Biochemist: The target is dodecin, a small bacterial protein, and the site is an awkward mix: a strand edge with polar backbone groups, greasy side chains beside a helix, and acids close to bases. How does a nanobody satisfy all of that? Here are the sequences.

Target: MSVLKVVEIMGNSKESFEDAVNNIVKETSKTVRNIKSVYVKDMQVCVKNNQISEYRVNAKVTFGIDGE

Starting nanobody: QVQLQESGGGTVQPGGSLKLSCSAAPERLSSFKTVGWFRQAPGQEREFVAGILWDIGATYYADSVKGRFTISRDNAMNAVYLQMNSVKAEDTAVYYCAARNVYTLRMSEDDVDYWGQGTQVTVSS

Here is the predicted structure of the unmutated complex.
């Protein structure tokens, strides 16, 4: 029986929502193994001078725990 | 009321190293989801430097410091550290510890729940 953990993480990108999701996976995977899924809860953009300045994703990351 | 306290600031030569630390009271740093560092140079807006997602251990860095600065945490010492290596004149700033109750890879200034008082870092020859 494996144990799964879910954490909620906000990620961002100057390029796109897709890149923001990729950044969540990429940066989380440096310290967390066995990422199983990323459920995107919310998408929003930051606006500066009436221009999009940042893409934000709030996501639930599910990963397996190895017992360490 | 939560107070964040920075230490370790000072003067360092270009190319040198300096280690900053941050602790919290009365709550411990481990009670926050994200802890990180911002800096403010004279005449500039406060900018994100680095952050760590406490329980997860994930870290995120501003492009300007990536590969040179390392953020780490030590629960036993109730501390977050910023190891500054290969420092440049552009790193001269007041450095602020920041904490948030949401896991956030790159915090913006408006995201921060608690700020420290700041510690001066000066890079000079």
């Amino acid at each position: 029986m494996s144990v799964l953990k879910v954490v909620e993480i906000m990620g961002n990108s100057k390029e796109s929502f897709e890149d923001a999701v990729n950044n969540i996976v990429k940066e989380t995977s440096k310290t967390v193994r066995n990422i199983k899924s990323v459920y995107v809860k919310d998408m929003q953009v930051c606006v500066k001078n009436n221009q999009i300045s940042e893409y934000r994703v709030n996501a639930k990351v599910t990963f397996g725990i190895d017992g360490e | 009321q939560v107070q964040l306290q920075e230490s370790g600031g000072g003067t360092v030569q270009p190319g040198g190293s300096l280690k900053l630390s941050c602790s919290a009271a009365p709550e411990r740093l481990s009670s926050f989801k994200t802890v990180g560092w911002f800096r403010q140079a004279p005449g500039q807006e406060r900018e994100f430097v680095a952050g760590i997602l406490w329980d997860i251990g994930a870290t995120y860095y501003a492009d300007s410091v990536k590969g040179r600065f390392t953020i780490s945490r030590d629960n036993a010492m109730n501390a977050v550290y910023l190891q500054m290596n290969s420092v440049k004149a552009e790193d001269t700033a007041v450095y602020y510890c920041a904490a948030r109750n949401v896991y956030t890879l790159r915090m913006s200034e408006d995201d921060v729940d608690y700020w420290g008082q700041g510690t001066q870092v000066t890079v000079s020859s």

Structural biologist: Every structure and outcome here is computed, with no experimental check. Numbering runs sequentially along each chain, without an antibody scheme. At the start, the nanobody's CDR3 pairs with the target's strand backbone at Met10 and reaches its Arg56, while CDR2 meets that strand and the neighbouring helix.

Biochemist: The first variant is T104L/R106T/S108D, all in CDR3. What do the original residues do?

Structural biologist: Thr104 rests on the target's Met10. Arg106 makes a backbone hydrogen bond to the target's Asn12, near its similarly charged Lys14, and Ser108 hydrogen-bonds to its Arg56. The variant is a poorer predicted binder. It has no reliable placement, so the responsible substitution is unclear.

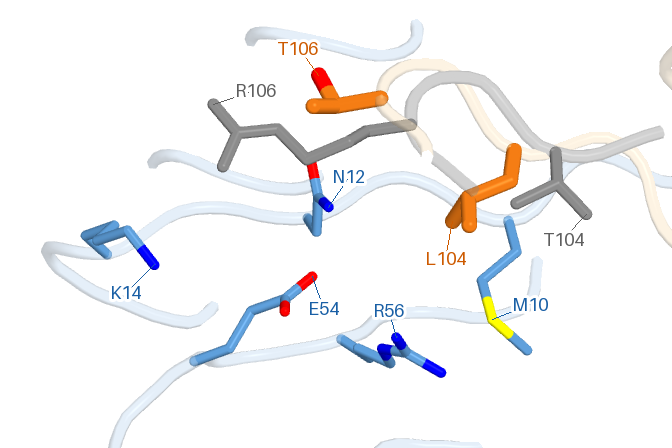
R106T and T104L near the target's Met10, Asn12 and Lys14, with old side chains gray, new ones orange and target residues blue. Here and below, any dashes link polar atoms that lie close in one sampled model; some don't hold up in repeat predictions, and the text doesn't count them.

Biochemist: What about G57H/Y60S in CDR2?

Structural biologist: Gly57 grazes Thr31 of the target's helix, and Tyr60 lies against Glu27 there. The modelled interaction stays about the same. His57 leans on Thr31, while Ser60 makes no lasting contact. Gain and loss may cancel, or both may matter little. We keep the starting design.

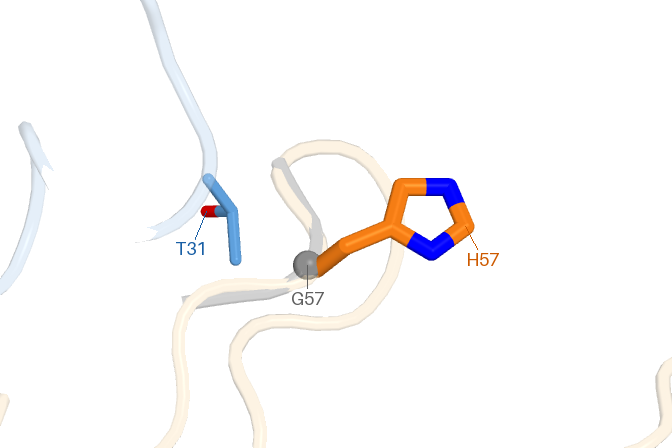
G57H beside the target's Thr31.

Biochemist: Back in CDR3, how does T104R/M107L/D111N fare?

Structural biologist: Thr104 touches the target's Met10, Met107 has no regular partner, and Asp111 forms a salt bridge with the target's Arg56. This one is expected to be a weaker binder, and its position is uncertain. Neutral Asn cannot keep the salt bridge, which may contribute, but the other substitutions could matter too.

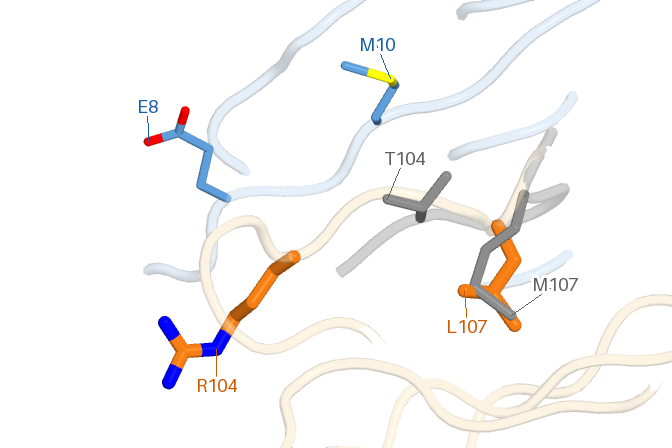
T104R and M107L overlaid on the earlier design's pose, with the target's Glu8 and Met10.

Biochemist: And L53I, a swap between isomers?

Structural biologist: Leu53 in CDR2 sits against the target's Ile9. The modelled interaction gets weaker, with no dependable arrangement of the complex. Ile branches closer to the backbone and might disturb the loop, though no contact shows this.

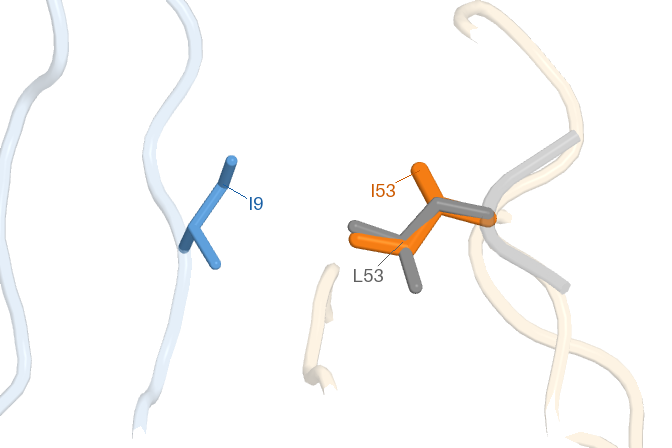
L53I next to the target's Ile9.

Biochemist: I56L makes the opposite swap nearby.

Structural biologist: The binder's Ile56 covers the target's Val7 and Ile9, and its backbone hydrogen-bonds to the target's Thr31. The variant is an equally good predicted binder, more or less. Leu keeps those contacts, although the binder's Leu53 leaves Ile9. This greasy patch seems to accept either shape, and Ile stays.

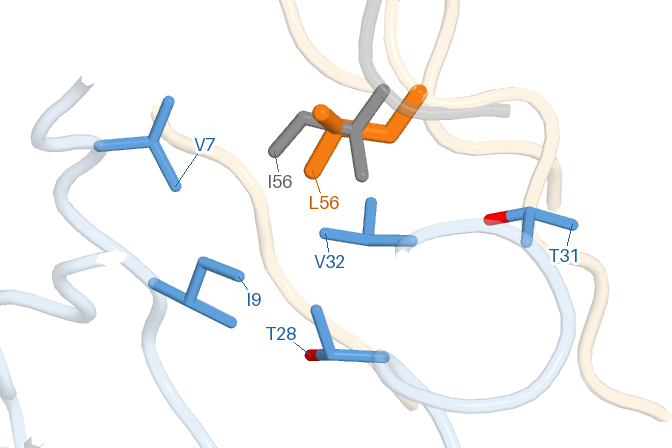
I56L among the target's Val7, Ile9 and Thr31.

Biochemist: What happens with L105Y in CDR3?

Structural biologist: Leu105 pairs its backbone with the target's Met10 and lies against Ile24 and Glu27 of the helix. The variant is a far better predicted binder and becomes the current lead. Tyr105 contacts the target's Ile9, Glu27 and Thr28, hydrogen-bonding to both the side chain and backbone of Thr28. The ring probably fills the space between strand and helix while the hydroxyl anchors it.

The surroundings shift too. The binder's Asp55 gains a salt bridge to the target's Lys5, and its Ala58 and Val102 reach Thr31 and Met10 respectively, while its Ile56 loses its earlier contacts.

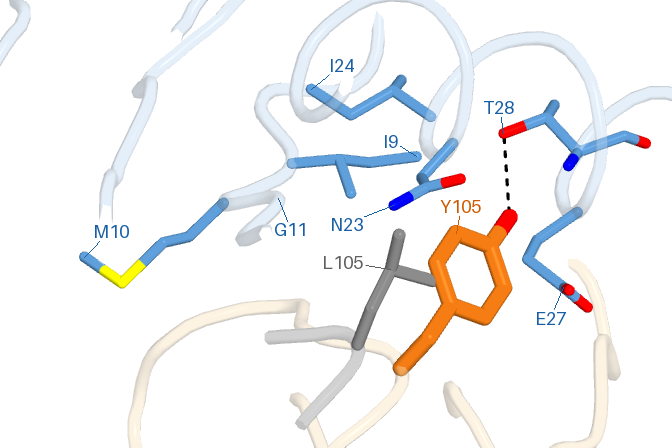
L105Y with the target's Ile9, Met10, Ile24, Glu27 and Thr28.

Biochemist: On that lead, what does R106K do?

Structural biologist: Arg106 now only brushes the target's Asn12. The modelled interaction is essentially unchanged. Lys brushes Asn12 likewise and keeps the charge, so little seems to depend on the difference here. Arg is retained.

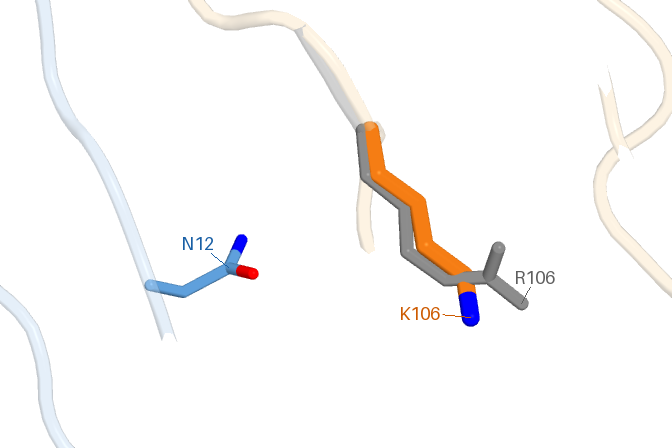
R106K beside the target's Asn12.

Biochemist: Suppose it comes as part of R100L/Y103M/R106K.

Structural biologist: In CDR3, Arg100 is near the target's Arg56, a like charge. Tyr103 lies along the target's Val7, Glu8 and Ile9 and pairs with the Met10 backbone, and Arg106 skims Asn12. The variant is expected to be a much weaker binder, with no trustworthy placement. Since R106K alone is neutral, suspicion falls on the other substitutions or the combination.

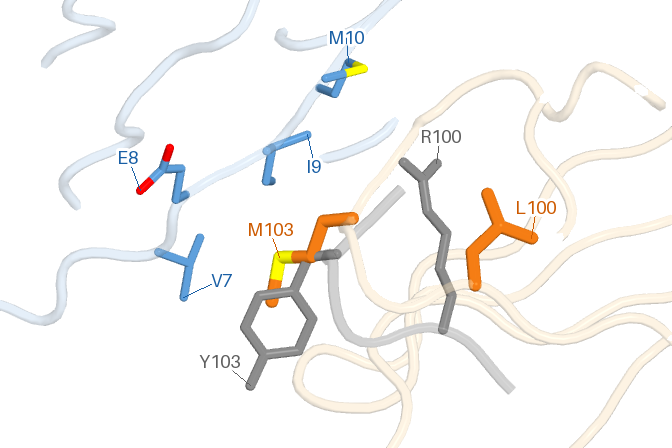
Y103M and R100L with the target's Val7, Glu8, Ile9 and Met10.

Biochemist: How about Y60K/Y103V/Y105T?

Structural biologist: Tyr60 touches the target's Glu27, Tyr103 follows its strand, and Tyr105 bonds to its Thr28. The modelled interaction gets much weaker, and no clear binding mode emerges. Thr is probably too short to replace the Tyr105 anchor, but all three rings go at once, so the cause is unresolved.

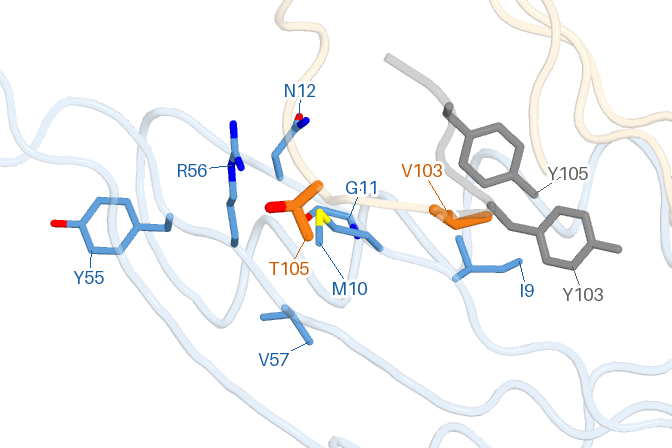
Y103V and Y105T superimposed on the earlier design's pose, near the target's Ile9, Met10 and Asn12.

Biochemist: Next is W54L/Y103M/S108T.

Structural biologist: The binder's Trp54, in CDR2, has no consistent target contact. Tyr103 covers the target's Val7 to Ile9 and pairs with Met10, while Ser108 just reaches its Arg56. This is a better predicted binder and the new current lead. Leu54 remains uninvolved, Met103 keeps Val7, Ile9 and the backbone pairing but leaves Glu8, and Thr108 grazes the target's Glu54.

Elsewhere, the binder's Ile56 returns to Val7, Tyr105 pairs with the Met10 backbone, and Arg106 forms a salt bridge with Glu54. The Asp55 bridge to Lys5 goes, as do the Val102 contact and a Thr104 hydrogen bond with Met10. The loops may simply seat better, and no single substitution can take credit. Evidently Met103 can be accommodated, despite its earlier showing.

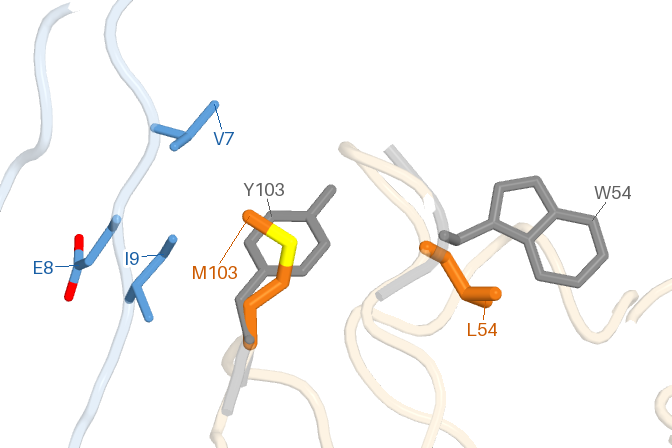
Y103M and W54L with the target's Val7, Glu8 and Ile9.

Biochemist: From there, what of Y60K/Y105S?

Structural biologist: Both tyrosines touch the target's Glu27. Tyr105 also contacts its Ile9 and hydrogen-bonds to Met10, Asn12 and Thr28. The result is a far poorer predicted binder that lacks a credible placement. Ser has a hydroxyl but presumably cannot carry it to Thr28, although Lys60 may share the blame.

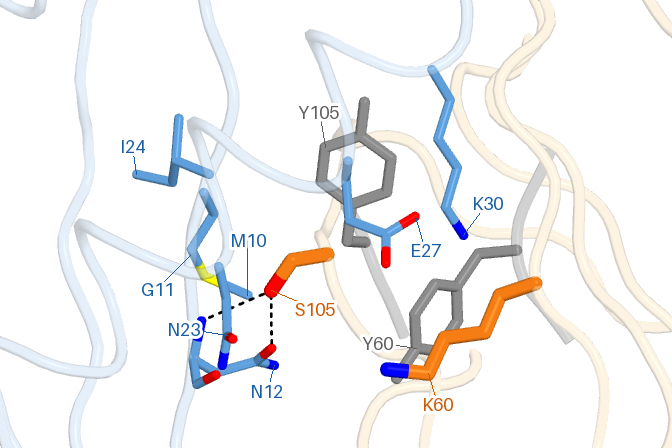
Y105S and Y60K near the target's Met10, Asn12, Ile24 and Glu27.

Biochemist: And T104W/D111V?

Structural biologist: Thr104 rests on the target's Met10, and Asp111 pairs with its Arg56. The modelled interaction becomes much weaker. Trp104 spreads over Met10 and Arg56, while Val111 hardly reaches Arg56. The binder's Thr108 and Asp110 take up bonds to that arginine, but Arg106 loses its bridge to the target's Glu54. Added bulk and a missing acid may together disrupt the charge network.

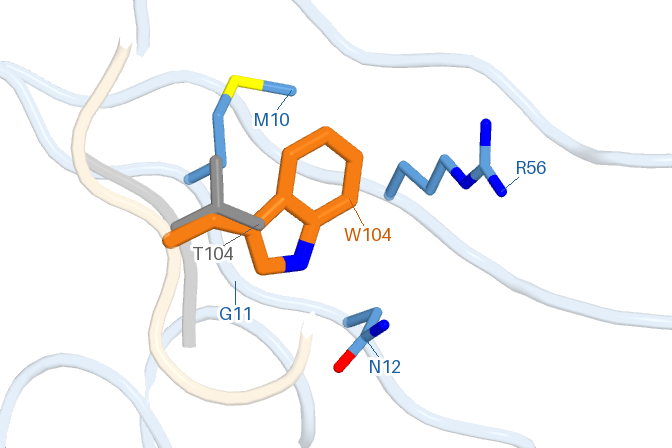
T104W beside the target's Met10 and Arg56.

Biochemist: T108R/D113K adds positive charge to CDR3. What is the effect?

Structural biologist: Thr108 only skims the target's Glu54, and Asp113 has no stable partner on the target. The variant is expected to be a stronger binder and becomes the current lead. Arg108 lies against the target's Cys46 and Arg56 and forms a salt bridge with Glu54, which plausibly outweighs the like charge of Arg56. Lys113 makes no lasting contact, so Arg108 is the likelier contributor, though it is not isolated.

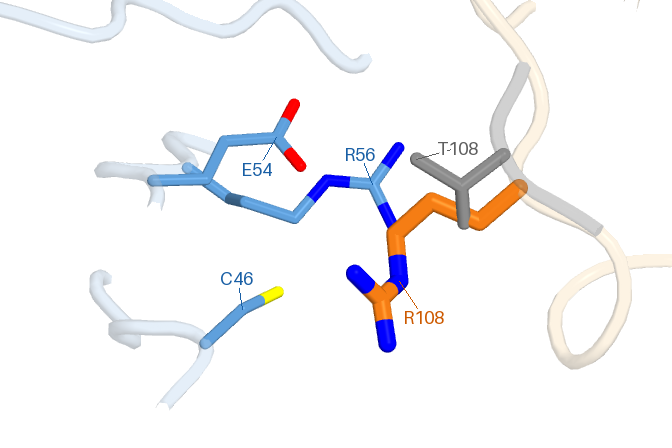
T108R with the target's Cys46, Glu54 and Arg56.

Biochemist: What does I56Y do in CDR2?

Structural biologist: The binder's Ile56 now nestles among the target's Val7, Val32 and Phe63. With Tyr it is a much poorer predicted binder, and the complex has no well-defined arrangement. Given that Leu was tolerated earlier, this hydrophobic patch probably suits a medium aliphatic chain better than a large ring with a polar tip.

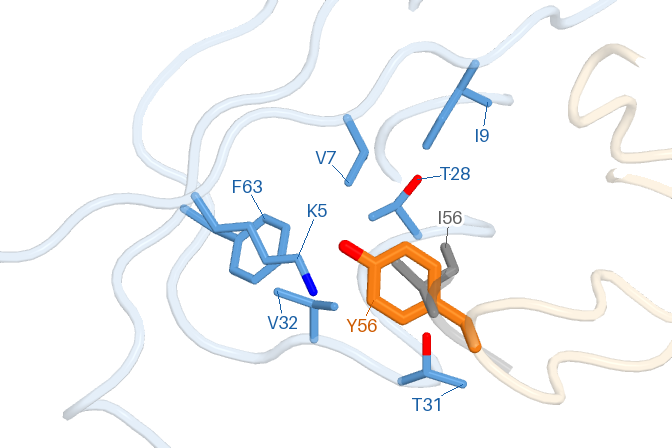
I56Y among the target's Val7, Val32 and Phe63.

Biochemist: Take T104S/Y105D.

Structural biologist: Thr104 touches the target's Met10, while Tyr105 spans its Ile9 and Glu27 and bonds to Met10 and Thr28. The modelled interaction gets far weaker, leaving the binder's position in doubt. Asp105 would remove the ring and put a negative charge near Glu27, a likely problem, though Ser104 is not cleared.

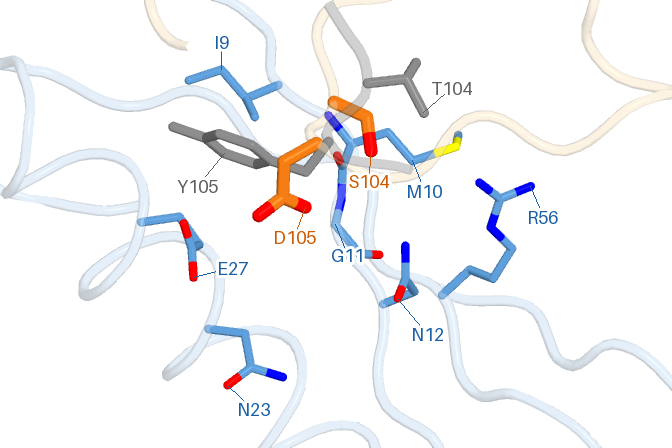
Y105D and T104S laid over the earlier design's pose, with the target's Ile9, Met10 and Glu27.

Biochemist: What about D55N alone?

Structural biologist: Asp55 in CDR2 makes only glancing contact with the target's Lys5. The variant is expected to be a much weaker binder. Asn55 is just as peripheral, and the neighbouring Ile56 loses the target's Val7. The charge might help position the loop, but the contacts do not explain so large a change.

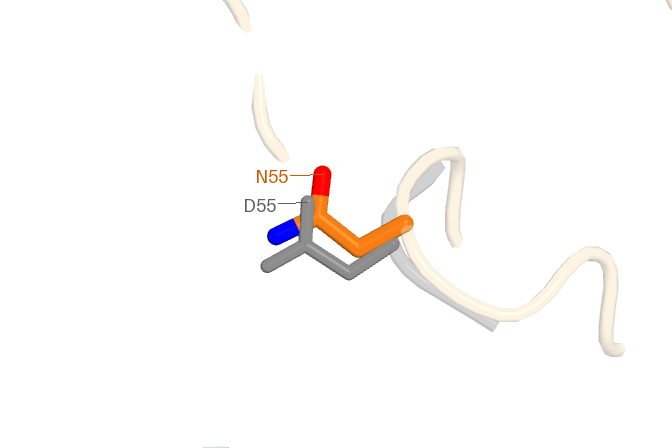
D55N, with no target residue close enough to be drawn.

Biochemist: And R108Y?

Structural biologist: Arg108 lies on the target's Cys46 and Arg56 and bridges to its Glu54. The variant is a far poorer predicted binder. Tyr108 hydrogen-bonds to the target's Asn12 and Glu54 and touches Arg56. The binder's Thr104 gains a hydrogen bond to Met10 and Asp110 a bridge to Arg56, but its Ile56 leaves Val32 and Arg106 loses its own bridge to Glu54. Neutral contacts apparently cannot replace charge pairing with that glutamate.

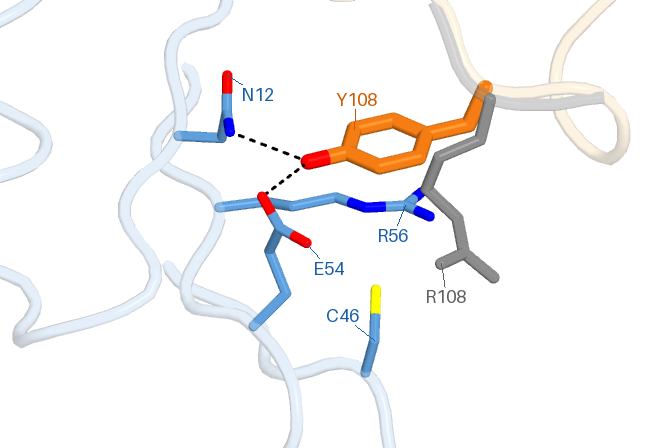
R108Y with the target's Asn12, Cys46, Glu54 and Arg56.

Biochemist: How does Y105F/R106K/R108S come out?

Structural biologist: Tyr105 bonds to the target's Thr28 and Met10, and both arginines bridge to its Glu54. The modelled interaction is much weaker. Phe105 still contacts Ile9, Glu27 and Thr28, but without the hydrogen bonds. Lys106 makes a backbone bond to the target's Asn12, and Ser108 scarcely reaches its Arg56. Gains by the binder's Ala58, Val102 and Thr104 do not compensate. Losing the hydroxyl, the salt bridges or both could account for it.

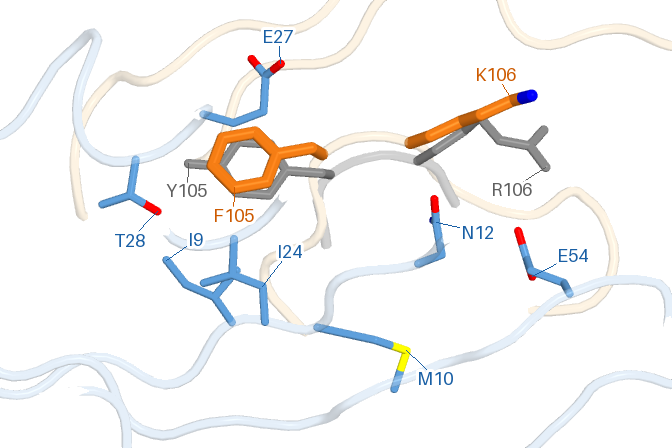
Y105F and R106K with the target's Ile9, Asn12, Glu27, Thr28 and Glu54.

Biochemist: What about Y60R/Y105W/R108I?

Structural biologist: Tyr60 meets the target's Glu27, Tyr105 is anchored at its Thr28, and Arg108 pairs with its Glu54. This variant is expected to be a far weaker binder. Arg60 finds no regular partner, Trp105 keeps Ile9 and Glu27 but lacks the hydrogen bonds, and Ile108 only brushes the target's Arg56. The binder's Ala58, Thr104 and Arg106 gain contacts, yet extra hydrophobic surface seems a poor trade for the polar anchors.

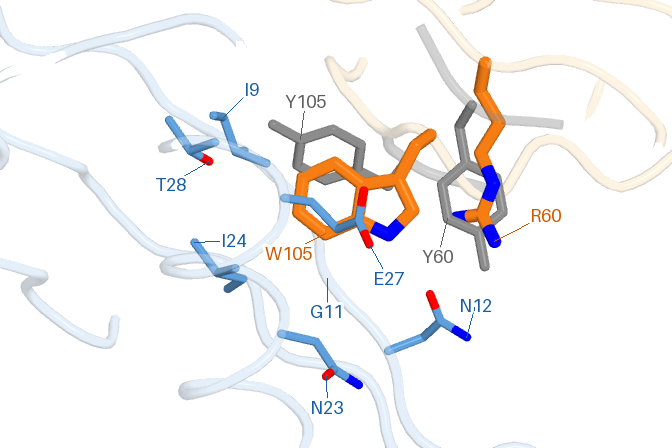
Y105W and Y60R with the target's Ile9, Ile24, Glu27 and Thr28.

Biochemist: Which design is best overall?

Structural biologist: The one carrying W54L/Y103M/L105Y/S108R/D113K. It is a far better predicted binder than the start, although its modelled interface is only moderately certain.

Final nanobody: QVQLQESGGGTVQPGGSLKLSCSAAPERLSSFKTVGWFRQAPGQEREFVAGILLDIGATYYADSVKGRFTISRDNAMNAVYLQMNSVKAEDTAVYYCAARNVMTYRMREDDVKYWGQGTQVTVSS

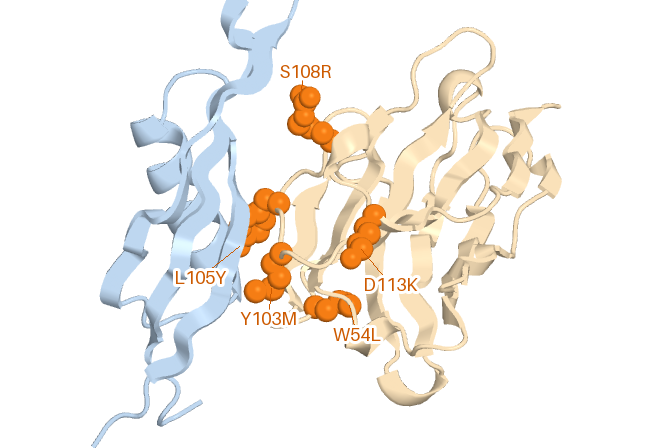
The final complex, with the target pale blue, the binder pale orange and the side chains that differ from the start as orange spheres.

Biochemist: So what does this target want from a binder?

Structural biologist: The predictions favor a CDR3 that pairs with the target's Met10 backbone through positions 103 and 105. Tyr105 has the clearest support, with its ring between strand and helix and its hydroxyl at the target's Thr28. Met or Tyr at 103 can cover the target's Val7 and Ile9, and the binder's position 56 suits a medium aliphatic residue against Val7, Val32 and Phe63. On the charged side, they favor Arg106 and Arg108 facing the target's Glu54, with Asp111 facing its Arg56.

They argue against Tyr at the binder's position 56 or 108, and against neutralizing its Asp55, even though that residue looks marginal. Replacing Tyr105, Thr104 or Asp111 also looks risky, though those losses all come in combinations. Above all, avoid giving up a well-placed hydrogen bond or salt bridge merely to add bulk.